# Mutating a nanobody against a molybdopterin synthase subunit

The target is the molybdopterin synthase sulfur carrier subunit from Gemmataceae.

Target sequence: MTQVLVHLRLFAVFRDTLGADLIPVELPAGSTVADLRQALYCRWPTLRNLLERSAIAINQEYASDNHVLSSGDEAALIPPVSGGQPFSPIP

Starting nanobody, numbered sequentially along the chain: QVQLQESGGGLVQPGGSLRLSCAASGDFDSIDYVGWYRQAPGHQRELVAVKSSSGTTAYTESVKGRFTISRDNARKMVYLQMNSLKPEDTAVYYCNALREIPTPGGGVPYNYWGQGTQVTVSS

Here is the predicted structure of the unmutated complex.
């Protein structure tokens, strides 16, 4: 049926674990960032914990889970900092 | 294993057209996604076009309406028709094929890349 294709851009632990820096993901049209997360949980069950703790940026901007995806979007998976601590301001 | 070889790059004037070809050898029938990526000096490699085995396509915004990806399984070819070329399309263009093999821990992606073909759009 109607599908959209987005690209995962992978960094750090995701790139190292999956052995790739860009991976396409096919989703039904109308899918949101939340739907993308669920698809990734199913696709890589052993990465679920990491994916749950990771931020997603769409086309280089952080996006809410409600954001609707379009074909050609780039989704960057941004893993948490070491130890799960949030980003700290630096002088 | 899949091996990819691009051809059809070259020098072209703005507004011109080129057709890039990518010849695959090996197990092309098992490839889940085919695509074209490009890299200009000083930039990351970026998506240009991708096509899934189900026929879904996606294009980066700057090429929508101008570029068309196609796949010919019988001839083991991937094509990129590039129309209305602009100087900003100047880059090395790479053919890509991706196969994902399922495992209990999740899919394992295998990316295959060509060596690249230069496209230069100059006034």
């Amino acid at each position: 049926m109607t599908q959209v294709l987005v690209h995962l851009r992978l960094f750090a632990v995701f790139r190292d674990t999956l052995g790739a820096d860009l991976i396409p993901v096919e989703l039904p049209a109308g899918s949101t960032v939340a739907d993308l997360r669920q698809a990734l949980y199913c696709r890589w069950p052993t990465l679920r914990n990491l994916l749950e703790r990771s931020a997603i940026a769409i086309n280089q901007e952080y996006a809410s889970d409600n954001h609707v995806l379009s074909s050609g979007d780039e989704a960057a998976l941004i893993p948490p900092v070491s130890g799960g601590q949030p980003f700290s301001p630096i002088p | 294993q899949v091996q990819l070889q691009e051809s059809g790059g070259g020098l072209v004037q703005p507004g011109g057209s080129l057709r890039l070809s990518c010849a695959a050898s090996g197990d092309f029938d098992s490839i889940d996604y085919v695509g074209w990526y490009r890299q200009a000096p000083g930039h990351q490699r970026e998506l240009v076009a991708v096509k899934s085995s189900s026929g879904t396509t996606a294009y980066t915004e700057s090429v929508k309406g101008r570029f068309t990806i196609s796949r010919d399984n019988a001839r083991k070819m991937v094509y990129l028709q590039m129309n209305s070329l602009k100087p900003e399309d100047t880059a090395v263009y790479y053919c890509n094929a991706l196969r994902e093999i399922p495992t209990p821990g999740g899919g394992v992606p295998y990316n295959y890349w060509g060596q690249g073909t230069q496209v230069t759009v100059s006034s």

All structures and binding effects here are model predictions, so experiments might tell a different story.

## 1. Gly107Phe

Gly107, in the binder's CDR3 loop, hydrogen-bonds through its backbone to target Arg43 and Trp44. With phenylalanine there, computed binding goes down, and the starting design remains the baseline. The candidate cannot be placed reliably on the target, perhaps because this close backbone approach leaves no room for a ring.

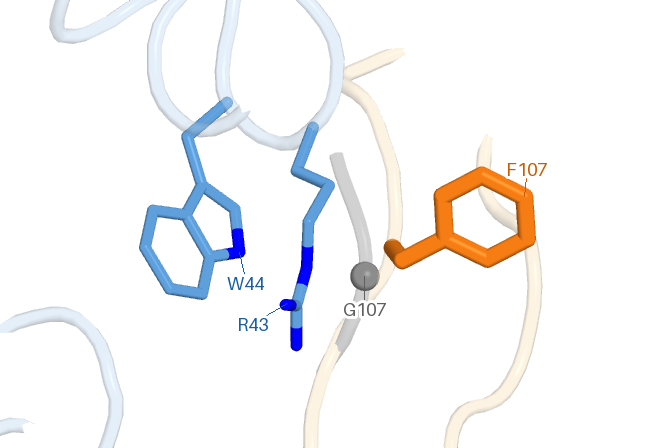
Gly107Phe beside target Arg43 and Trp44, with the old residue in gray, the new one in orange and the target's residues in blue. Each close-up shows one of several predicted models, with close polar atoms joined by dashes; only those that persist from model to model count as bonds in the text.

## 2. Gly105Ser

Nearby in CDR3, the backbone of Gly105 hydrogen-bonds to target Thr46. Serine leaves computed binding essentially unchanged, so the baseline keeps glycine. The same bond forms in the candidate, which suggests that this backbone contact tolerates a small side chain without profiting from it.

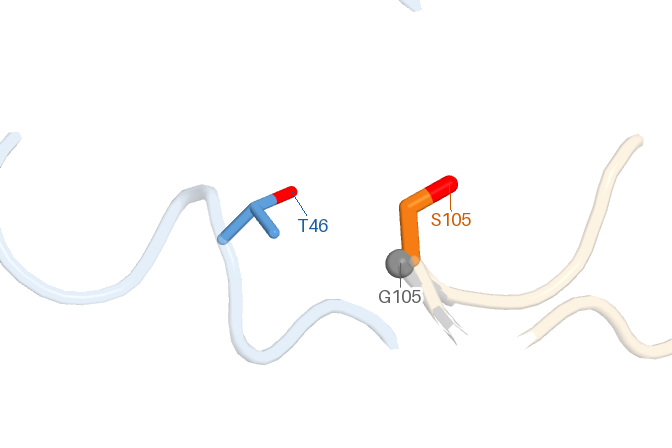
Gly105Ser next to target Thr46.

## 3. Glu100Ile

Glu100 in CDR3 rests against target Arg43 and forms a salt bridge with it. Computed binding falls when isoleucine takes its place. No dependable binding arrangement emerges, probably because a hydrocarbon side chain cannot pair with the arginine's positive charge.

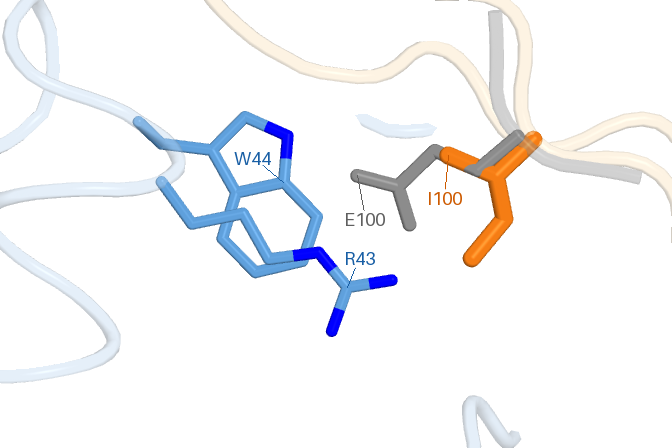
Glu100Ile with target Arg43 and Trp44.

## 4. Tyr59Pro

Tyr59 in CDR2 only grazes target Ser71 and Gly72. Proline sends computed binding up, and this candidate becomes the baseline.

Pro59 itself just brushes Gly72. Elsewhere, binder Leu47 gains contact with target Leu22, while binder Tyr37 lets go of target His7 and binder Arg45 loses its backbone bond to target Arg9. Proline restricts the backbone, so it may act by changing how neighboring residues meet the target.

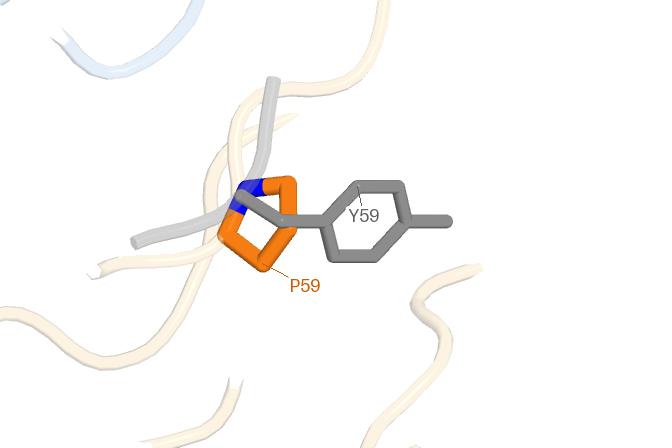
Tyr59Pro, with no target residue near enough to draw.

## 5. Lys51Ile

Lys51, also in CDR2, makes only glancing contact with target Leu5. Computed binding rises with isoleucine, and the mutation is carried forward. Contact with Leu5 stays marginal, but binder Lys64 gains a hydrogen bond to the backbone of target Ser71. The benefit looks indirect: a branched, hydrophobic residue may steady this stretch of the binder.

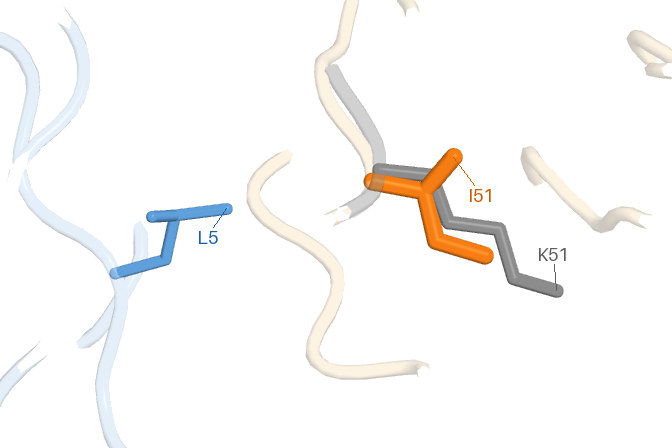
Lys51Ile near target Leu5.

## 6. Ser52Arg

Ser52 in CDR2 hydrogen-bonds to target Glu26. Swapping in arginine drives computed binding sharply down and leaves the binder's placement uncertain. Although arginine complements glutamate in charge, it is probably too long for a spot where serine already reaches its partner.

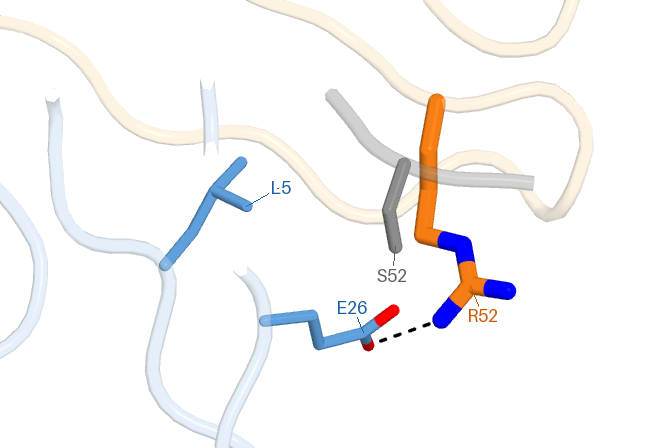
Ser52Arg with target Leu5 and Glu26.

## 7. Gly106Ser

Gly106 in CDR3 skims target Arg43, Trp44 and Pro45. With serine, computed binding goes down.

The binder shifts, and Ser106 finds no lasting partner. New contacts form with target Ile23, Pro24 and Glu26, but binder Gly105 and Gly107 lose their bonds to target Thr46 and Trp44, and binder Pro109 leaves target Ile23. The loop may need glycine's flexibility to line up its backbone.

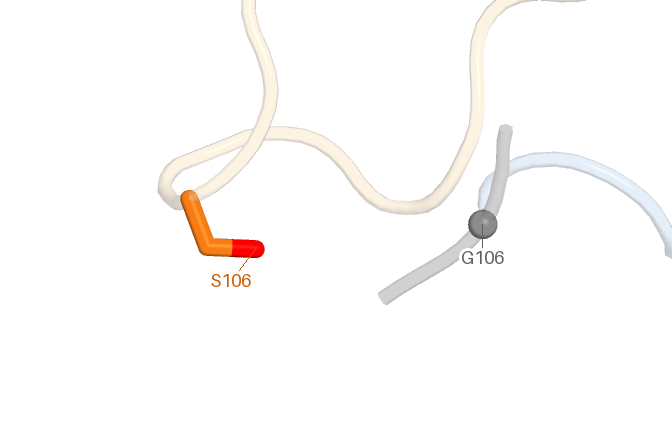
Gly106Ser, with the old binder laid onto the new pose and no target residue close enough to draw.

## 8. Val50Trp and Leu98Phe

Val50 in CDR2 sits against target Leu5, His7 and Pro24, while Leu98 in CDR3 hardly reaches target Leu22 and Pro24. Together, the mutations raise computed binding, and both join the baseline.

Trp50 spans target His7, Leu22, Ile23 and Pro24, and Phe98 covers Ile23 and Pro24. Binder Tyr33 and Ala58 also gain contact with target Glu26 and His7, respectively. The rings likely cover this mostly hydrophobic patch more fully, though this candidate cannot separate their contributions.

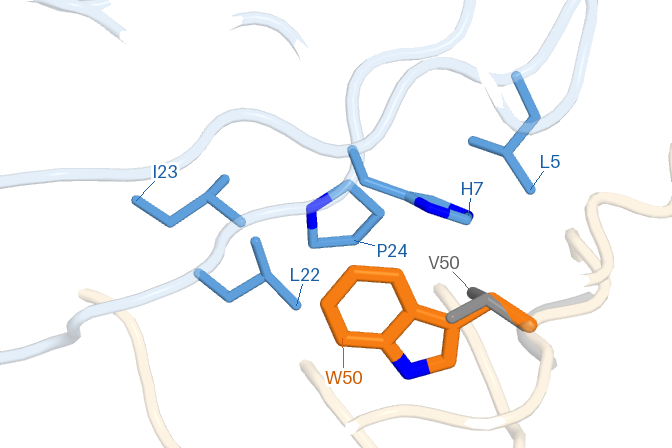
Val50Trp among target Leu5, His7, Leu22, Ile23 and Pro24.

## 9. Ile51Leu and Ser54Ala

In CDR2, Ile51 lightly brushes target Leu5, and Ser54 hydrogen-bonds to target Glu26. Computed binding drops steeply when both are mutated. Neither new residue keeps a consistent target contact, and binder Ala58 comes away from target Ser71. Losing the serine hydroxyl is a plausible cause, but the altered branching at position 51 could matter too.

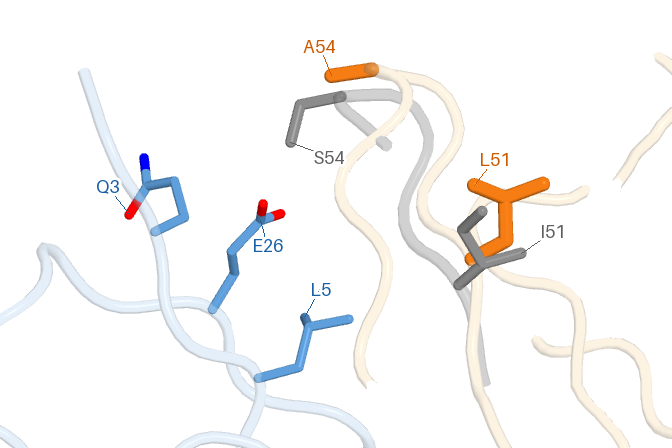
Ser54Ala and Ile51Leu with target Gln3, Leu5 and Glu26.

## 10. Trp50Met and Glu100Lys

Binder Trp50 covers target His7 and Leu22 through Pro24, and binder Glu100 pairs with target Arg43. This candidate brings a large fall in computed binding, with no trustworthy model of the complex. Lysine would face a like charge, and methionine lacks tryptophan's broad surface, so either or both could be responsible.

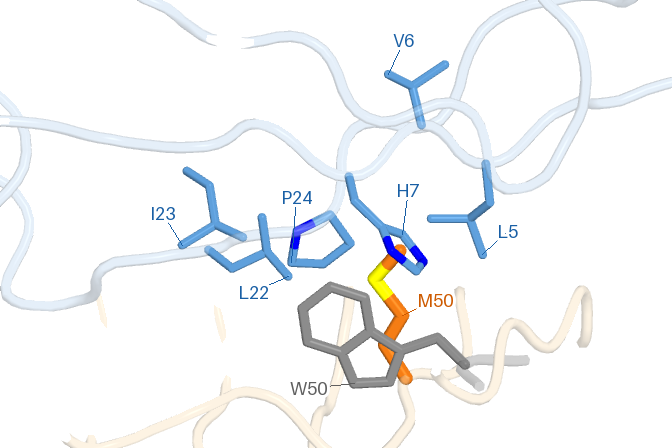
Trp50Met beside target Leu5 to His7 and Leu22 to Pro24.

## 11. Pro59Tyr

Binder Pro59 now lies at the fringe of target His7 and Gly72, and this mutation restores the original tyrosine. Computed binding goes down a long way.

Tyr59 only grazes target Ser71 and Gly72, yet the binder shifts. Its Arg45 regains the bond to target Arg9, among other new contacts, but its Leu47 and Trp50 leave target Leu22 and its Ser52 releases target Glu26. This supports the idea that proline helps position the wider interface.

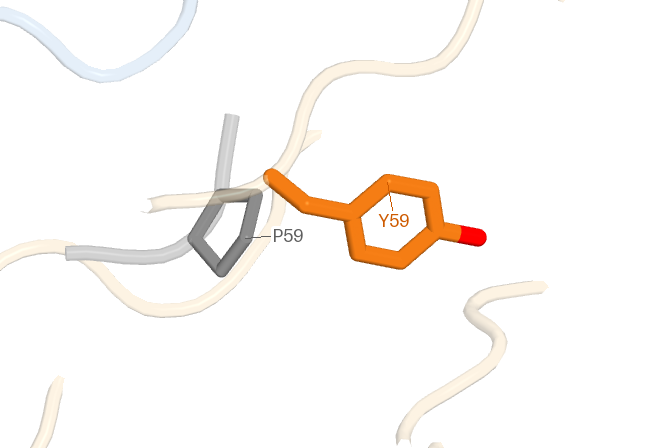
Pro59Tyr, with no target residue within drawing range.

## 12. Pro59Met and Phe98Tyr

Binder Pro59 has only faint contact with target His7 and Gly72, whereas binder Phe98 lies against target Ile23 and Pro24. Mutating both lowers computed binding greatly.

Tyr98 keeps the ring's partners, and Met59 skims target Ser71 and Gly72. As in the previous candidate, the bond to target Arg9 returns, while binder Leu47 and Trp50 lose target Leu22 and binder Ser52 loses target Glu26. That echo points toward the missing proline, although a cost from the tyrosine cannot be excluded.

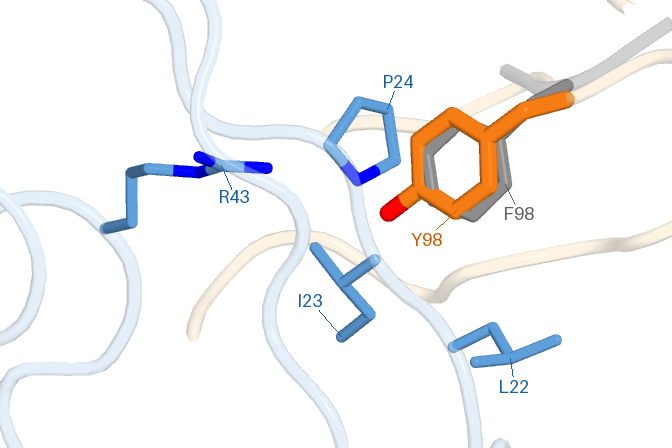
Phe98Tyr with target Leu22, Ile23, Pro24 and Arg43.

## 13. Ala58Met

Ala58 in CDR2 nestles against target Leu5, His7 and Ser71, with a backbone hydrogen bond to His7. Computed binding plunges with methionine.

Met58 touches target Gln3 and Leu5 instead, and the binder moves. Despite some new contacts, its Tyr33 loses target Leu5, and its Leu47 loses target His7 and Leu22. The longer side chain seems to pry open a snug fit.

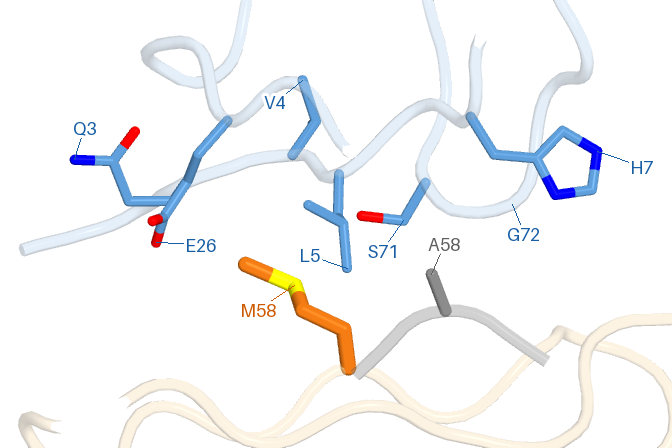
Ala58Met amid target residues including Gln3, Leu5, His7 and Ser71.

## 14. Phe98Met

Here binder Phe98, which covers target Ile23 and Pro24, changes alone. The result is a steep drop in computed binding. Met98 retains only Pro24, binder Ala58 stops resting on target His7, and binder Gly105 loses its bond to target Thr46. A flexible chain apparently cannot replace a flat ring on this patch.

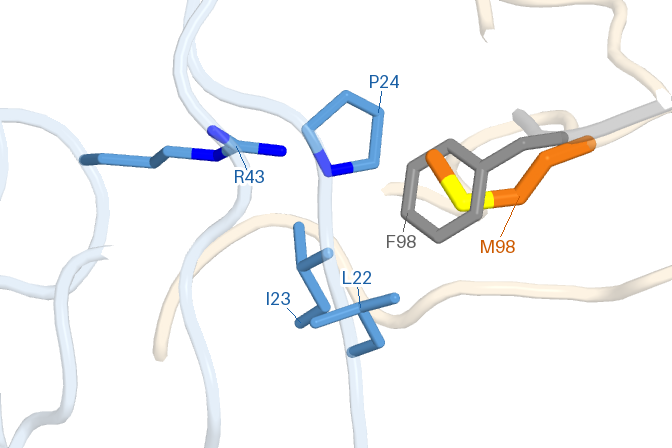
Phe98Met near target Leu22, Ile23, Pro24 and Arg43.

## 15. Pro109Arg

Pro109 in CDR3 tucks against target Leu18, Ala20 and Ile23. Arginine takes computed binding far down, and no convincing complex is predicted. A long, charged side chain probably suits this nonpolar surface poorly, and the loop may also miss proline's rigidity.

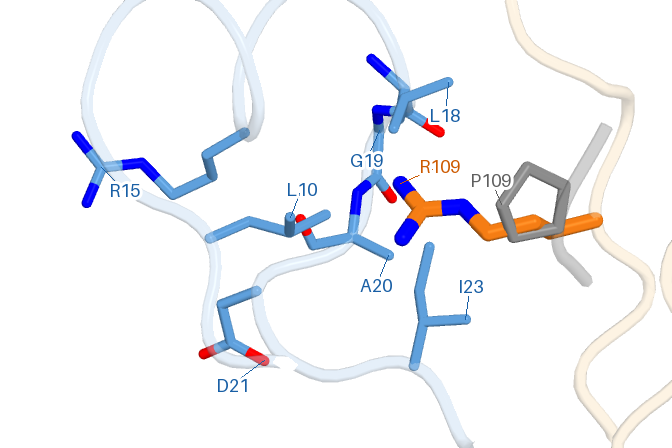
Pro109Arg laid onto the earlier design's pose, near target residues including Leu18, Ala20 and Ile23.

## 16. Tyr33Arg and Gly107Asp

Tyr33 in CDR1 lies across target Leu5, Pro24 and Glu26 and hydrogen-bonds to the Glu26 backbone. In CDR3, the Gly107 backbone bonds to target Trp44. With both mutated, computed binding falls heavily.

The binder's position is too uncertain to read new contacts. Losing the tyrosine ring may hurt, and aspartate may crowd position 107 as phenylalanine seemed to, but the effects cannot be separated.

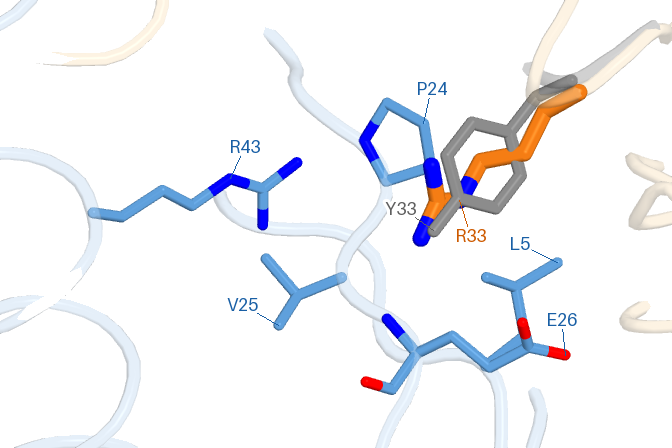
Tyr33Arg with target Leu5, Pro24, Val25, Glu26 and Arg43.

## The final design and what this target wants

The best design is candidate 8, which carries Val50Trp, Lys51Ile, Tyr59Pro and Leu98Phe. Its computed binding is far above that of the starting nanobody, and its interface is predicted with confidence.

Final sequence: QVQLQESGGGLVQPGGSLRLSCAASGDFDSIDYVGWYRQAPGHQRELVAWISSSGTTAPTESVKGRFTISRDNARKMVYLQMNSLKPEDTAVYYCNAFREIPTPGGGVPYNYWGQGTQVTVSS

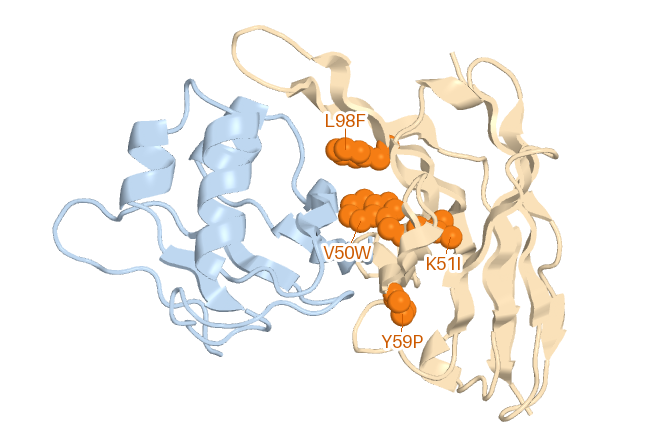
The final complex, with the target in pale blue, the binder in pale orange and the side chains that differ from the start as orange spheres.

The predictions favor aromatic rings over the target strands that carry Leu5, His7 and Leu22 through Pro24. Binder Tyr33, Trp50 and Phe98 supply them, with Leu47 and Pro109 extending the nonpolar coverage. Around that core, the favored design pairs the small hydroxyl side chains of binder Ser52, Ser54 and Thr56 with target Glu26, and the negative charge of binder Glu100 with target Arg43.

Shape appears to matter too. The predictions prefer Pro59 and Ile51 in the binder, although both hardly meet the target, along with a small Ala58 and glycines at 106 and 107. Position 105 tolerates serine. They argue against adding bulk at 52, 58 or 107, putting arginine at 109, and giving up the ring at 98, the acid at 100 or the proline at 59.